# Mutating an antibody Fv against a DUF4397 protein

The starting design is an antibody Fv modelled against the strands and adjoining loops of a DUF4397 domain-containing protein from Pseudomonadota.

Target: MTQLSVSKCDNELYVIAIPVSPNGGTAAVEVLHISSGYNDPVNYSINLGSVLVPGGTYSITMMGINWGGPAAFAVNLNGTPYTFSDGSGKLGLVWNQSVNVTVNR

Starting design: VH: QVQLVQSGAEVKKPGASVKVSCKASGYTTGFNDAHWVRQAPGQGLEWMGRISLLIGLPKYAPRLQDRVTMTRDTSTSTVYMELSSLRSEDTAVYYCARSHRNKYSEDYGMAYWGQGTTVTVSS VL: DVVMTQSPLSLPVTLGQPASISCKSSQSLLLGNGNTNLNWFQQRPGQSPRRLIYKLSKRVSGVPDRFSGSGSGTDFTLKISRVEAEDVGVYYCMQSVNSPYTFGQGTRLEIK

Here is the predicted structure of the unmutated complex.
Amino acid sequence: MTQLSVSKCDNELYVIAIPVSPNGGTAAVEVLHISSGYNDPVNYSINLGSVLVPGGTYSITMMGINWGGPAAFAVNLNGTPYTFSDGSGKLGLVWNQSVNVTVNR
Amino acid sequence: QVQLVQSGAEVKKPGASVKVSCKASGYTTGFNDAHWVRQAPGQGLEWMGRISLLIGLPKYAPRLQDRVTMTRDTSTSTVYMELSSLRSEDTAVYYCARSHRNKYSEDYGMAYWGQGTTVTVSS
Amino acid sequence: DVVMTQSPLSLPVTLGQPASISCKSSQSLLLGNGNTNLNWFQQRPGQSPRRLIYKLSKRVSGVPDRFSGSGSGTDFTLKISRVEAEDVGVYYCMQSVNSPYTFGQGTRLEIK
Repeated sequence: MTQLSVSKCDNELYVIAIPVSPNGGTAAVEVLHISSGYNDPVNYSINLGSVLVPGGTYSITMMGINWGGPAAFAVNLNGTPYTFSDGSGKLGLVWNQSVNVTVNR
Repeated sequence: QVQLVQSGAEVKKPGASVKVSCKASGYTTGFNDAHWVRQAPGQGLEWMGRISLLIGLPKYAPRLQDRVTMTRDTSTSTVYMELSSLRSEDTAVYYCARSHRNKYSEDYGMAYWGQGTTVTVSS
Repeated sequence: DVVMTQSPLSLPVTLGQPASISCKSSQSLLLGNGNTNLNWFQQRPGQSPRRLIYKLSKRVSGVPDRFSGSGSGTDFTLKISRVEAEDVGVYYCMQSVNSPYTFGQGTRLEIK
């Protein structure tokens, strides 16, 4: 089981899986698209095997979008945390981080 | 104030393609989705898909994914929907719907609607 | 696909009286954070749709307080406490939990 969970989303998060090898297919997959206003509690999780090809290798890209005020994102991907925060008020795409993951068979 | 203006009515023959545009004024850059919804005469609403203006990745309704393409032009705050291999059952009013969000708004889409674009497919 | 089923499909109402529209989903719309992404739209004759309610019960700014949304899991209701002439039109529920987003078939509200 290869799990992705989200514990902070201020404001909008896309998680996109881009195949790195042919056995994962050729098209980008939108794994998750969520948003939360004003630091609401966030508790989402998804088994990547339910939306991606087991055994496939993907570049998992986390894109955080800020609508205003501080931005904050927290993703746990297969036990590893990936976080971002920015108090500057910069709008739009503020976080763009990629990591390769092979989805468990 | 956000105002969405769609391109004008189209008359097409079966097998052709149509491309409908939707331009917004008053948007800040790049952090909203644009949705396309159609309504056949006398019928209900059908969601066709959406595209993020910011990241450009579309998501399509599975029934249409082989025939629909959604694109955007961030410099003009314009989104496009193209439907190919038109059939008579594609005769409908096509709406774009977009959000304009800020930290105090929990409206996550379809807050603002264009005027609709009538597409007529007839032999 | 999540199927959204509305009832009634036609709703004649006396001016000033309450109206109630039901919407049922084939799957739960409850999210892990406790929110329910169920929306209500109004389409007046000859106009584009407009959203009335989002997240089950939250009114869009500018929507009169005579409109209210409620429900749980799979069963949802839009209520109009006192129908006014401007309320004539077709009402749609829509789920925005699972792609593709899906609408109910619509409820036509008319003044009798």

Binder residues carry HC (heavy chain) or LC (light chain), and all other numbered residues are the target's. Numbering runs sequentially along each chain. Every structure and binding outcome here is a computer prediction, not a measurement.

In CDR-H2, HC Leu54, HC Ile55 and HC Leu57 cover a hydrophobic patch including Tyr14, Ile16, Met63 and Ile65, while HC Arg50 and HC Lys59 pair with Glu30. In CDR-H3, HC Arg101 and HC Lys103 form salt bridges with Glu12 and Asp10, respectively. LC Asn33 hydrogen-bonds to Tyr44.

## HC Phe31→Ser / HC Asp33→Gly / HC Arg50→Asn

Which way does predicted affinity move with these mutations? Downward, so the starting design remains the parent sequence.

Beforehand, HC Phe31 grazes the target, HC Asp33 hydrogen-bonds to Tyr14 despite lying near acidic Glu12, and HC Arg50 pairs with Glu30. The variant cannot be placed reliably, so its contacts are unknown and no single mutation can be blamed.

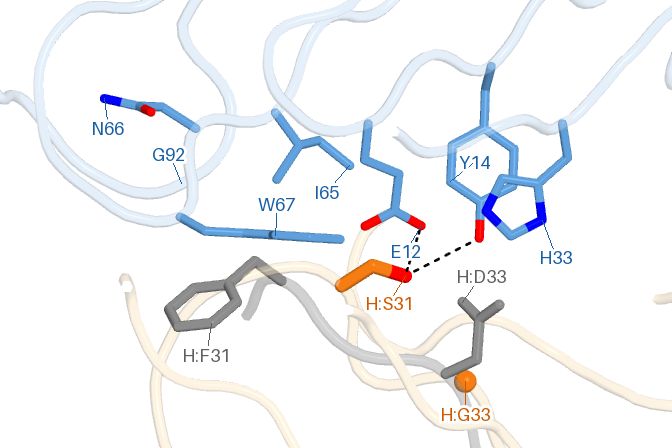
HC Phe31→Ser / HC Asp33→Gly near Glu12, Tyr14 and Trp67, with old side chains gray, new ones orange and target residues blue. These views use one predicted model apiece and draw its polar contacts as dashes; some don't hold up in repeat predictions, and the text doesn't count them.

## HC Arg101→Lys

How does this mutation change affinity? It is predicted to raise it greatly, and the variant becomes the parent sequence.

Both side chains pair with Glu12 and rest against Trp67. Elsewhere, HC Ser105 gains a hydrogen bond to Asn11, HC Asp107 engages Ser35 and Trp67, and HC Asp33 loses its bond to Tyr14. Lysine's smaller charged tip may let the surrounding loop settle better.

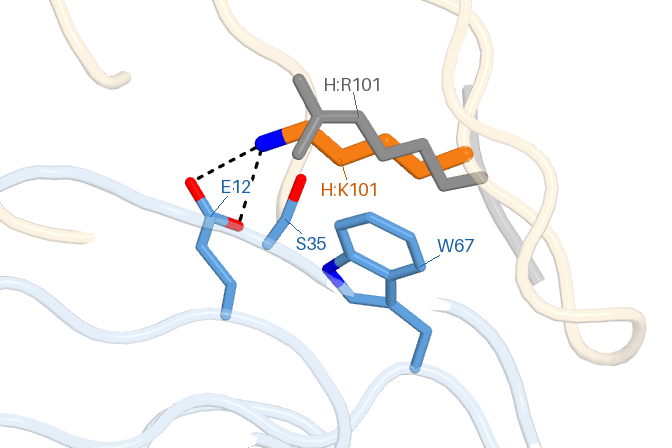
HC Arg101→Lys beside Glu12, Ser35 and Trp67.

## HC Asp107→Leu / LC Gly32→Asn

Is this pair likely to hurt the interaction? Yes, modelled binding weakens, and the pair is dropped.

Leucine lies against Glu12, Ser35 and Trp67 but cannot reproduce aspartate's hydrogen bond to Ser35. LC Asn32 loses glycine's backbone bond with Asn43. Either loss could matter, though the whole pose also shifts.

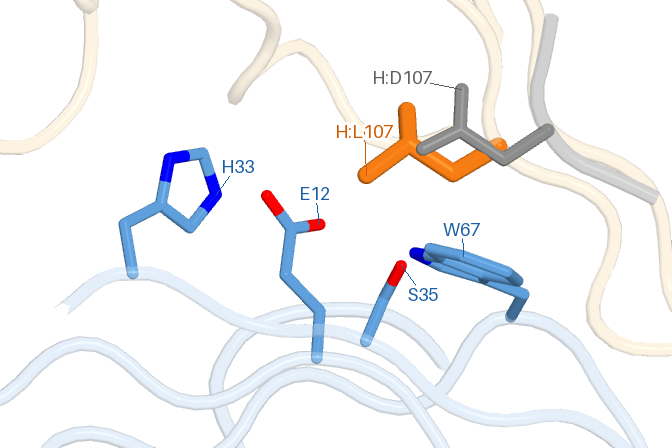
HC Asp107→Leu among Glu12, Ser35 and Trp67.

## HC Glu106→Gly / LC Val60→Ser / LC Val97→Leu

Where does computed affinity go with these three? Upward, and all join the parent sequence.

HC Glu106 only brushes Trp67, and its replacement only brushes Gly37 and Asp40. Neither LC position has a stable contact before or after. However, HC Lys103 gains an Asp10 salt bridge, contact with Asn11 and a backbone bond with Tyr38, while HC Ser105 and HC Asp107 lose their recent contacts. Glycine's flexibility may permit this rearrangement, but its effect is not isolated.

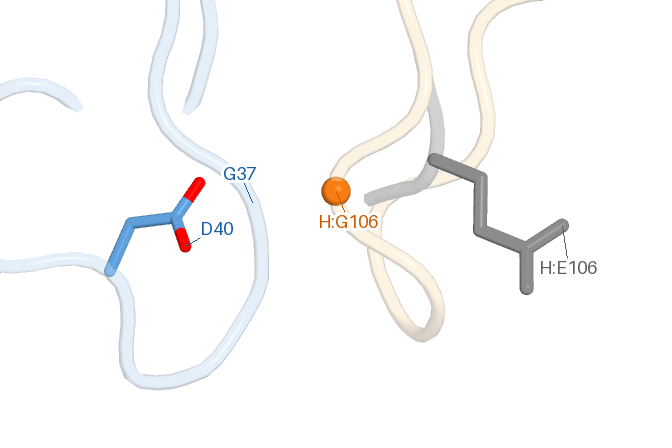
HC Glu106→Gly near Gly37 and Asp40.

## HC Leu57→Phe

What does this mutation do to affinity? The prediction is about the same, so leucine stays.

Leucine contacts Tyr14 and Ile16. Phenylalanine keeps Ile16 but trades Tyr14 for Ala28 and Glu30, while HC Ser52 meets Tyr14. The two packing arrangements appear roughly equivalent.

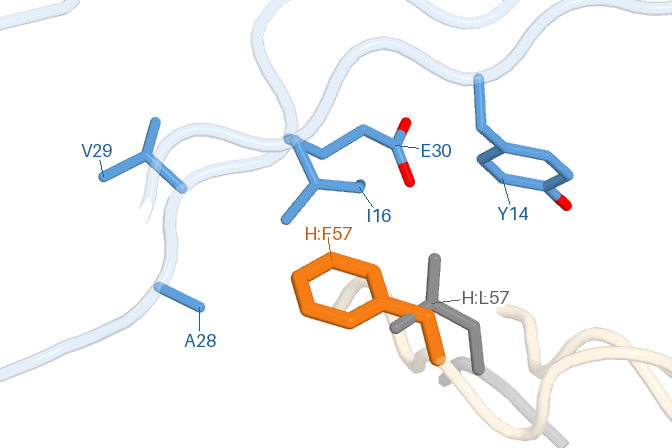
HC Leu57→Phe with Tyr14, Ile16, Ala28 and Glu30.

## HC Phe31→Asp / LC Gly32→Ser

Would these mutations be expected to harm binding? Yes, severely, and neither is kept.

HC Phe31 leans on Trp67 in the parent sequence, whereas aspartate finds no lasting partner. LC Ser32 turns a glancing contact with Asn43 into a hydrogen bond to its backbone and also meets Tyr44. Despite that gain, a carboxylate may be costly near a largely nonpolar patch bordered by Glu12.

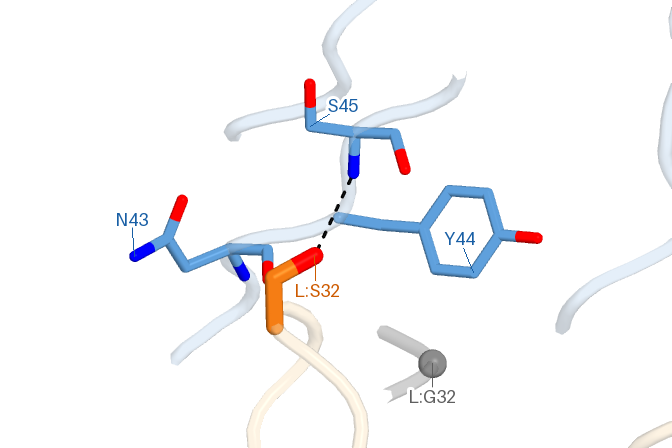
LC Gly32→Ser near Asn43, Tyr44 and Ser45, with the old binder overlaid on the new pose.

## HC Lys103→Arg / HC Tyr104→Phe / HC Tyr108→Ser

In which direction does predicted affinity move here? It holds roughly level, and the parent sequence stands.

Arginine keeps the positive charge and the backbone bond with Tyr38, though not the Asp10 salt bridge. HC Phe104 preserves the contact with Tyr38 and adds a backbone bond. HC Ser108, like tyrosine, touches Trp67 and hydrogen-bonds to Ser35. Much of the chemistry survives, although gains and losses could be cancelling.

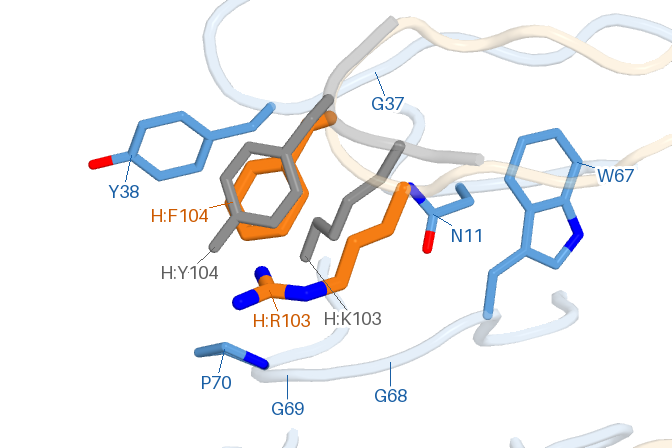
HC Lys103→Arg / HC Tyr104→Phe around Tyr38, Trp67 and Gly68.

## HC Phe31→Leu / LC Gly32→Ser

How does this pair affect affinity? It is computed to change little and is not carried forward.

Leucine retains phenylalanine's contact with Trp67, and LC Ser32 again bonds to the Asn43 backbone. This variant differs from the one carrying HC Asp31 only at that position, so the earlier large drop traces to having aspartate there rather than a nonpolar residue.

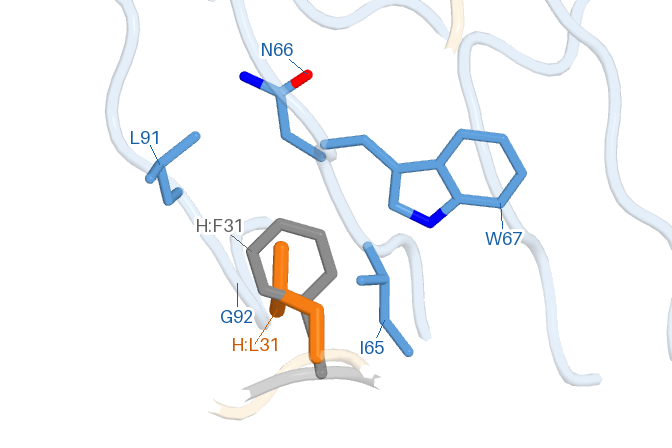
HC Phe31→Leu near Trp67, Leu91 and Gly92.

## HC Phe31→Met / HC Ser52→Val

Is the interaction likely to suffer from these mutations? Yes, predicted binding falls, and both are discarded.

Methionine leaves Trp67 for Leu91 and Gly92. Valine presses against Tyr14, which serine only skims. Its branched side chain might crowd that spot, but the contacts do not reveal which mutation is responsible.

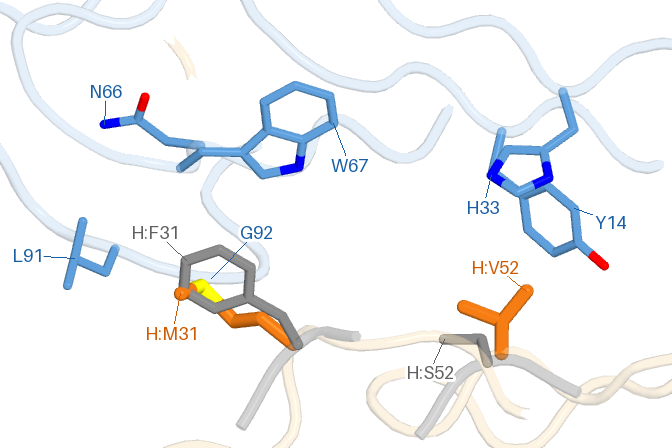
HC Phe31→Met / HC Ser52→Val with Tyr14, Trp67, Leu91 and Gly92.

## HC Tyr108→Ile

Which way does this mutation push modelled affinity? Downward, so tyrosine stays.

Tyrosine sits against Ser35 and Trp67 and hydrogen-bonds to the Ser35 backbone. Isoleucine holds no stable contact, and HC Lys103 loses its Asp10 salt bridge and Gly68 bond. Since serine is tolerated here in combination, a hydroxyl may matter more than bulk.

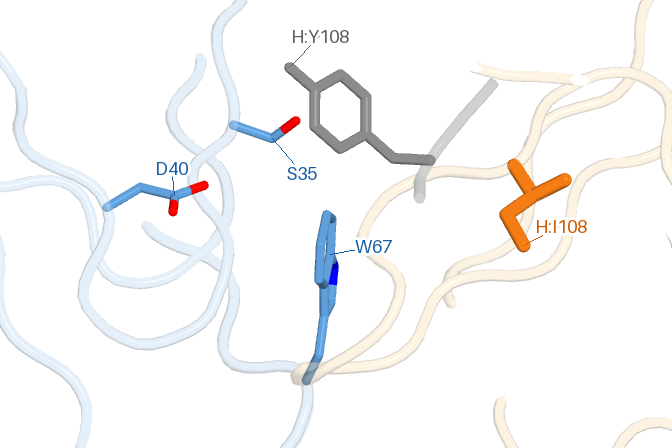
HC Tyr108→Ile near Ser35, Asp40 and Trp67.

## HC Asp33→Pro / HC Asn102→Pro / HC Tyr108→Phe

How does affinity respond to this trio? It is predicted to fall steeply, and the parent sequence is retained.

HC Pro33 removes the like charge near Glu12 but makes only faint contacts, while HC Pro102 sits closer against Trp67 than asparagine does. HC Phe108 meets Glu12 and His33 through Ser35 but lacks tyrosine's hydrogen bond. HC Lys101 also loses its Glu12 salt bridge. The rigid prolines may distort the loops, though the effects cannot be separated.

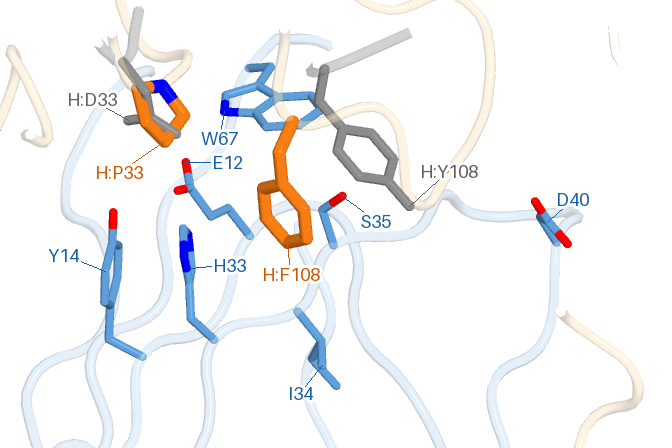
HC Tyr108→Phe / HC Asp33→Pro around Glu12, His33, Ser35 and Trp67.

## HC Asp33→Thr / HC Ile55→Val / HC Gly106→Lys

Should we expect these mutations to hurt binding? Yes, by a wide margin, and none is kept.

Threonine removes the charge beside Glu12 and hardly reaches it. Valine, though shorter than isoleucine, still contacts Tyr14 and Met63. HC Lys106 forms a salt bridge with Asp40 as LC Lys55 loses its own, suggesting competition for one partner. These contacts do not explain so large a drop.

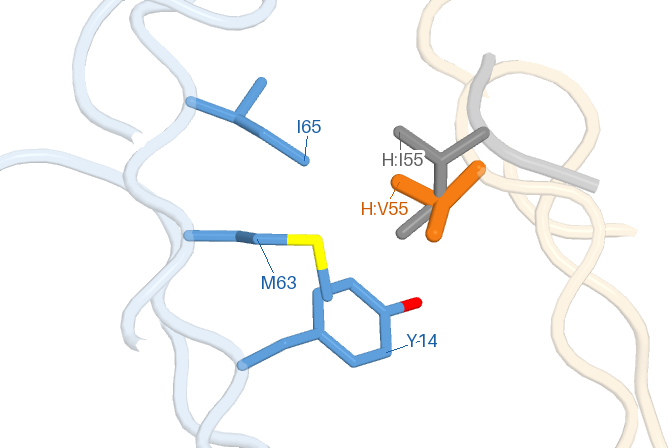
HC Ile55→Val beside Tyr14, Met63 and Ile65.

## HC Lys59→Ser / HC Lys101→Glu

Where does predicted affinity head with this pair? Sharply downward, so both lysines stay.

The binder adopts a different pose. HC Ser59 bonds to the backbone of Glu30, a residue that lysine only grazes, but HC Glu101 loses both the Glu12 salt bridge and the Trp67 contact. Repulsion from Glu12 is a plausible cause, although the charge reversal is not tested alone.

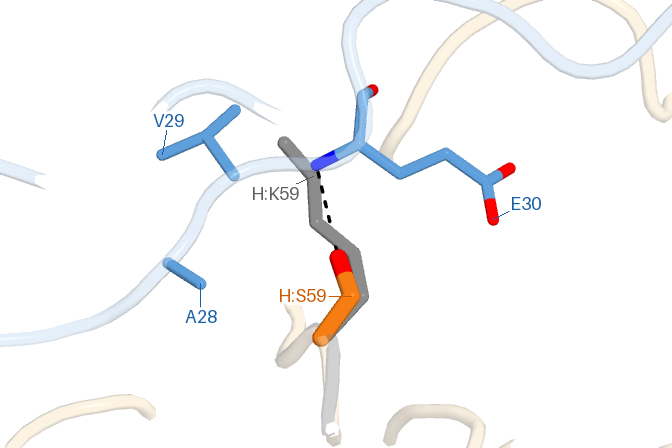
HC Lys59→Ser near Ala28, Val29 and Glu30, with the old binder overlaid on the new pose.

## HC Phe31→Tyr / LC Gly34→Arg

How do these mutations alter affinity? They are predicted to raise it, and both enter the parent sequence.

Tyrosine gives up phenylalanine's Trp67 contact and just reaches Leu91 and Gly92. LC Arg34, like glycine, has no steady partner. Elsewhere, LC Leu31 gains Ile34 and Val42, HC Lys103 gains Gly69, and LC Lys55 loses its Asp40 salt bridge. The benefit seems indirect and cannot be assigned to either mutation.

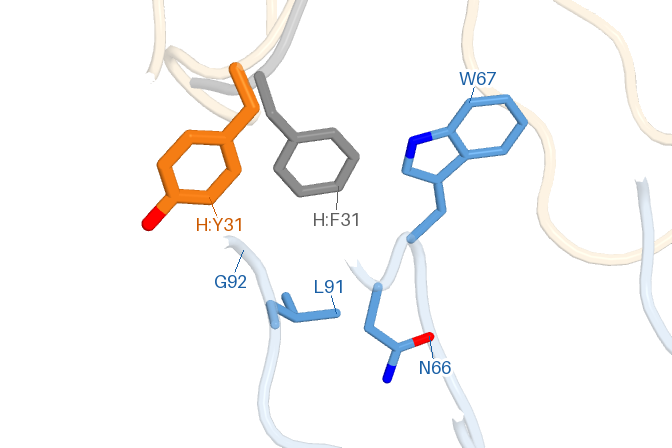
HC Phe31→Tyr near Trp67, Leu91 and Gly92.

## HC Lys103→Ile

Is this mutation likely to weaken the interaction? Yes, computed binding declines, and lysine is kept.

Lysine pairs with Asp10 and hydrogen-bonds to Asn66 and the backbones of Gly68 and Pro70. Isoleucine keeps only the backbone bond with Tyr38 and contact with Trp67 and Gly68. Because arginine is tolerated in combination without the salt bridge, this site probably prefers a long, positive side chain without requiring that particular pairing.

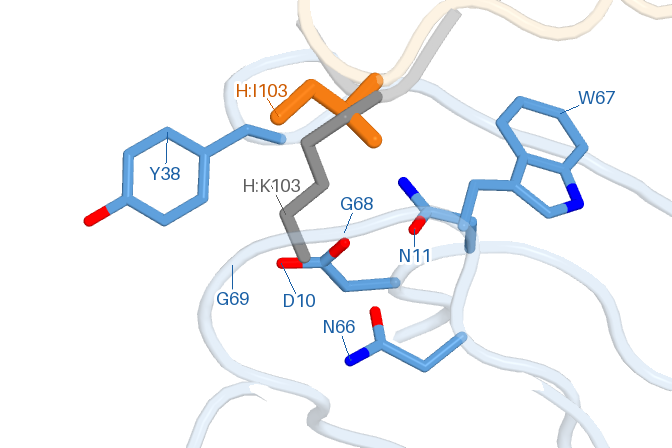
HC Lys103→Ile among Asp10, Tyr38, Asn66, Trp67 and Gly68.

## The resulting design and the target's preferences

The best design carries HC Phe31→Tyr / HC Arg101→Lys / HC Glu106→Gly / LC Gly34→Arg / LC Val60→Ser / LC Val97→Leu. It is predicted to bind far better than the start, with a confidently modelled interface.

Final design: VH: QVQLVQSGAEVKKPGASVKVSCKASGYTTGYNDAHWVRQAPGQGLEWMGRISLLIGLPKYAPRLQDRVTMTRDTSTSTVYMELSSLRSEDTAVYYCARSHKNKYSGDYGMAYWGQGTTVTVSS VL: DVVMTQSPLSLPVTLGQPASISCKSSQSLLLGNRNTNLNWFQQRPGQSPRRLIYKLSKRSSGVPDRFSGSGSGTDFTLKISRVEAEDVGVYYCMQSLNSPYTFGQGTRLEIK

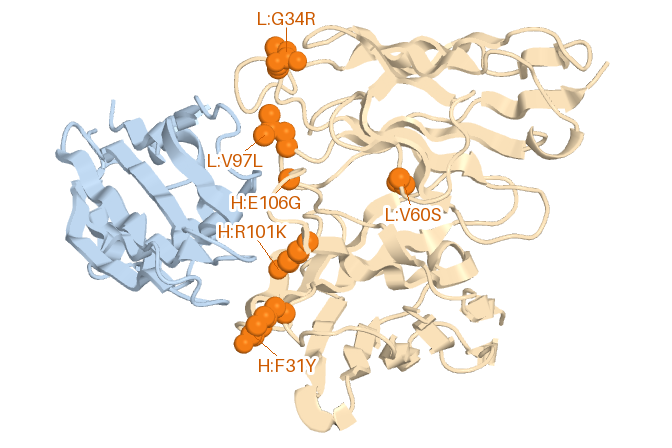
The final complex, with the target pale blue, the binder pale orange and side chains that differ from the start as orange spheres.

The predictions favor positive side chains facing the target's acidic strand residues: HC Lys101 at Glu12, HC Lys103 at Asp10 and HC Arg50 at Glu30. Single mutations support the first two, and lysine is strongly preferred over arginine at HC position 101.

Around those charges, HC Leu54, HC Ile55 and HC Leu57 cover the hydrophobic patch, HC Tyr104 meets Tyr38, and LC Leu31 and LC Leu97 contact Tyr44. LC Asn35, LC Lys55 and LC Asn98 add hydrogen bonds. HC position 31 appears to suit an aromatic residue or leucine. HC position 108 favors tyrosine over isoleucine, although in the final model it rests on His33 and Trp67 without its Ser35 bond.

The predictions argue against aspartate at HC position 31 and isoleucine at HC positions 103 and 108. Combined mutations suggest, less firmly, avoiding an acid at HC position 101 and leaving HC Asp33 alone: despite its like charge beside Glu12, every variant replacing it fares worse.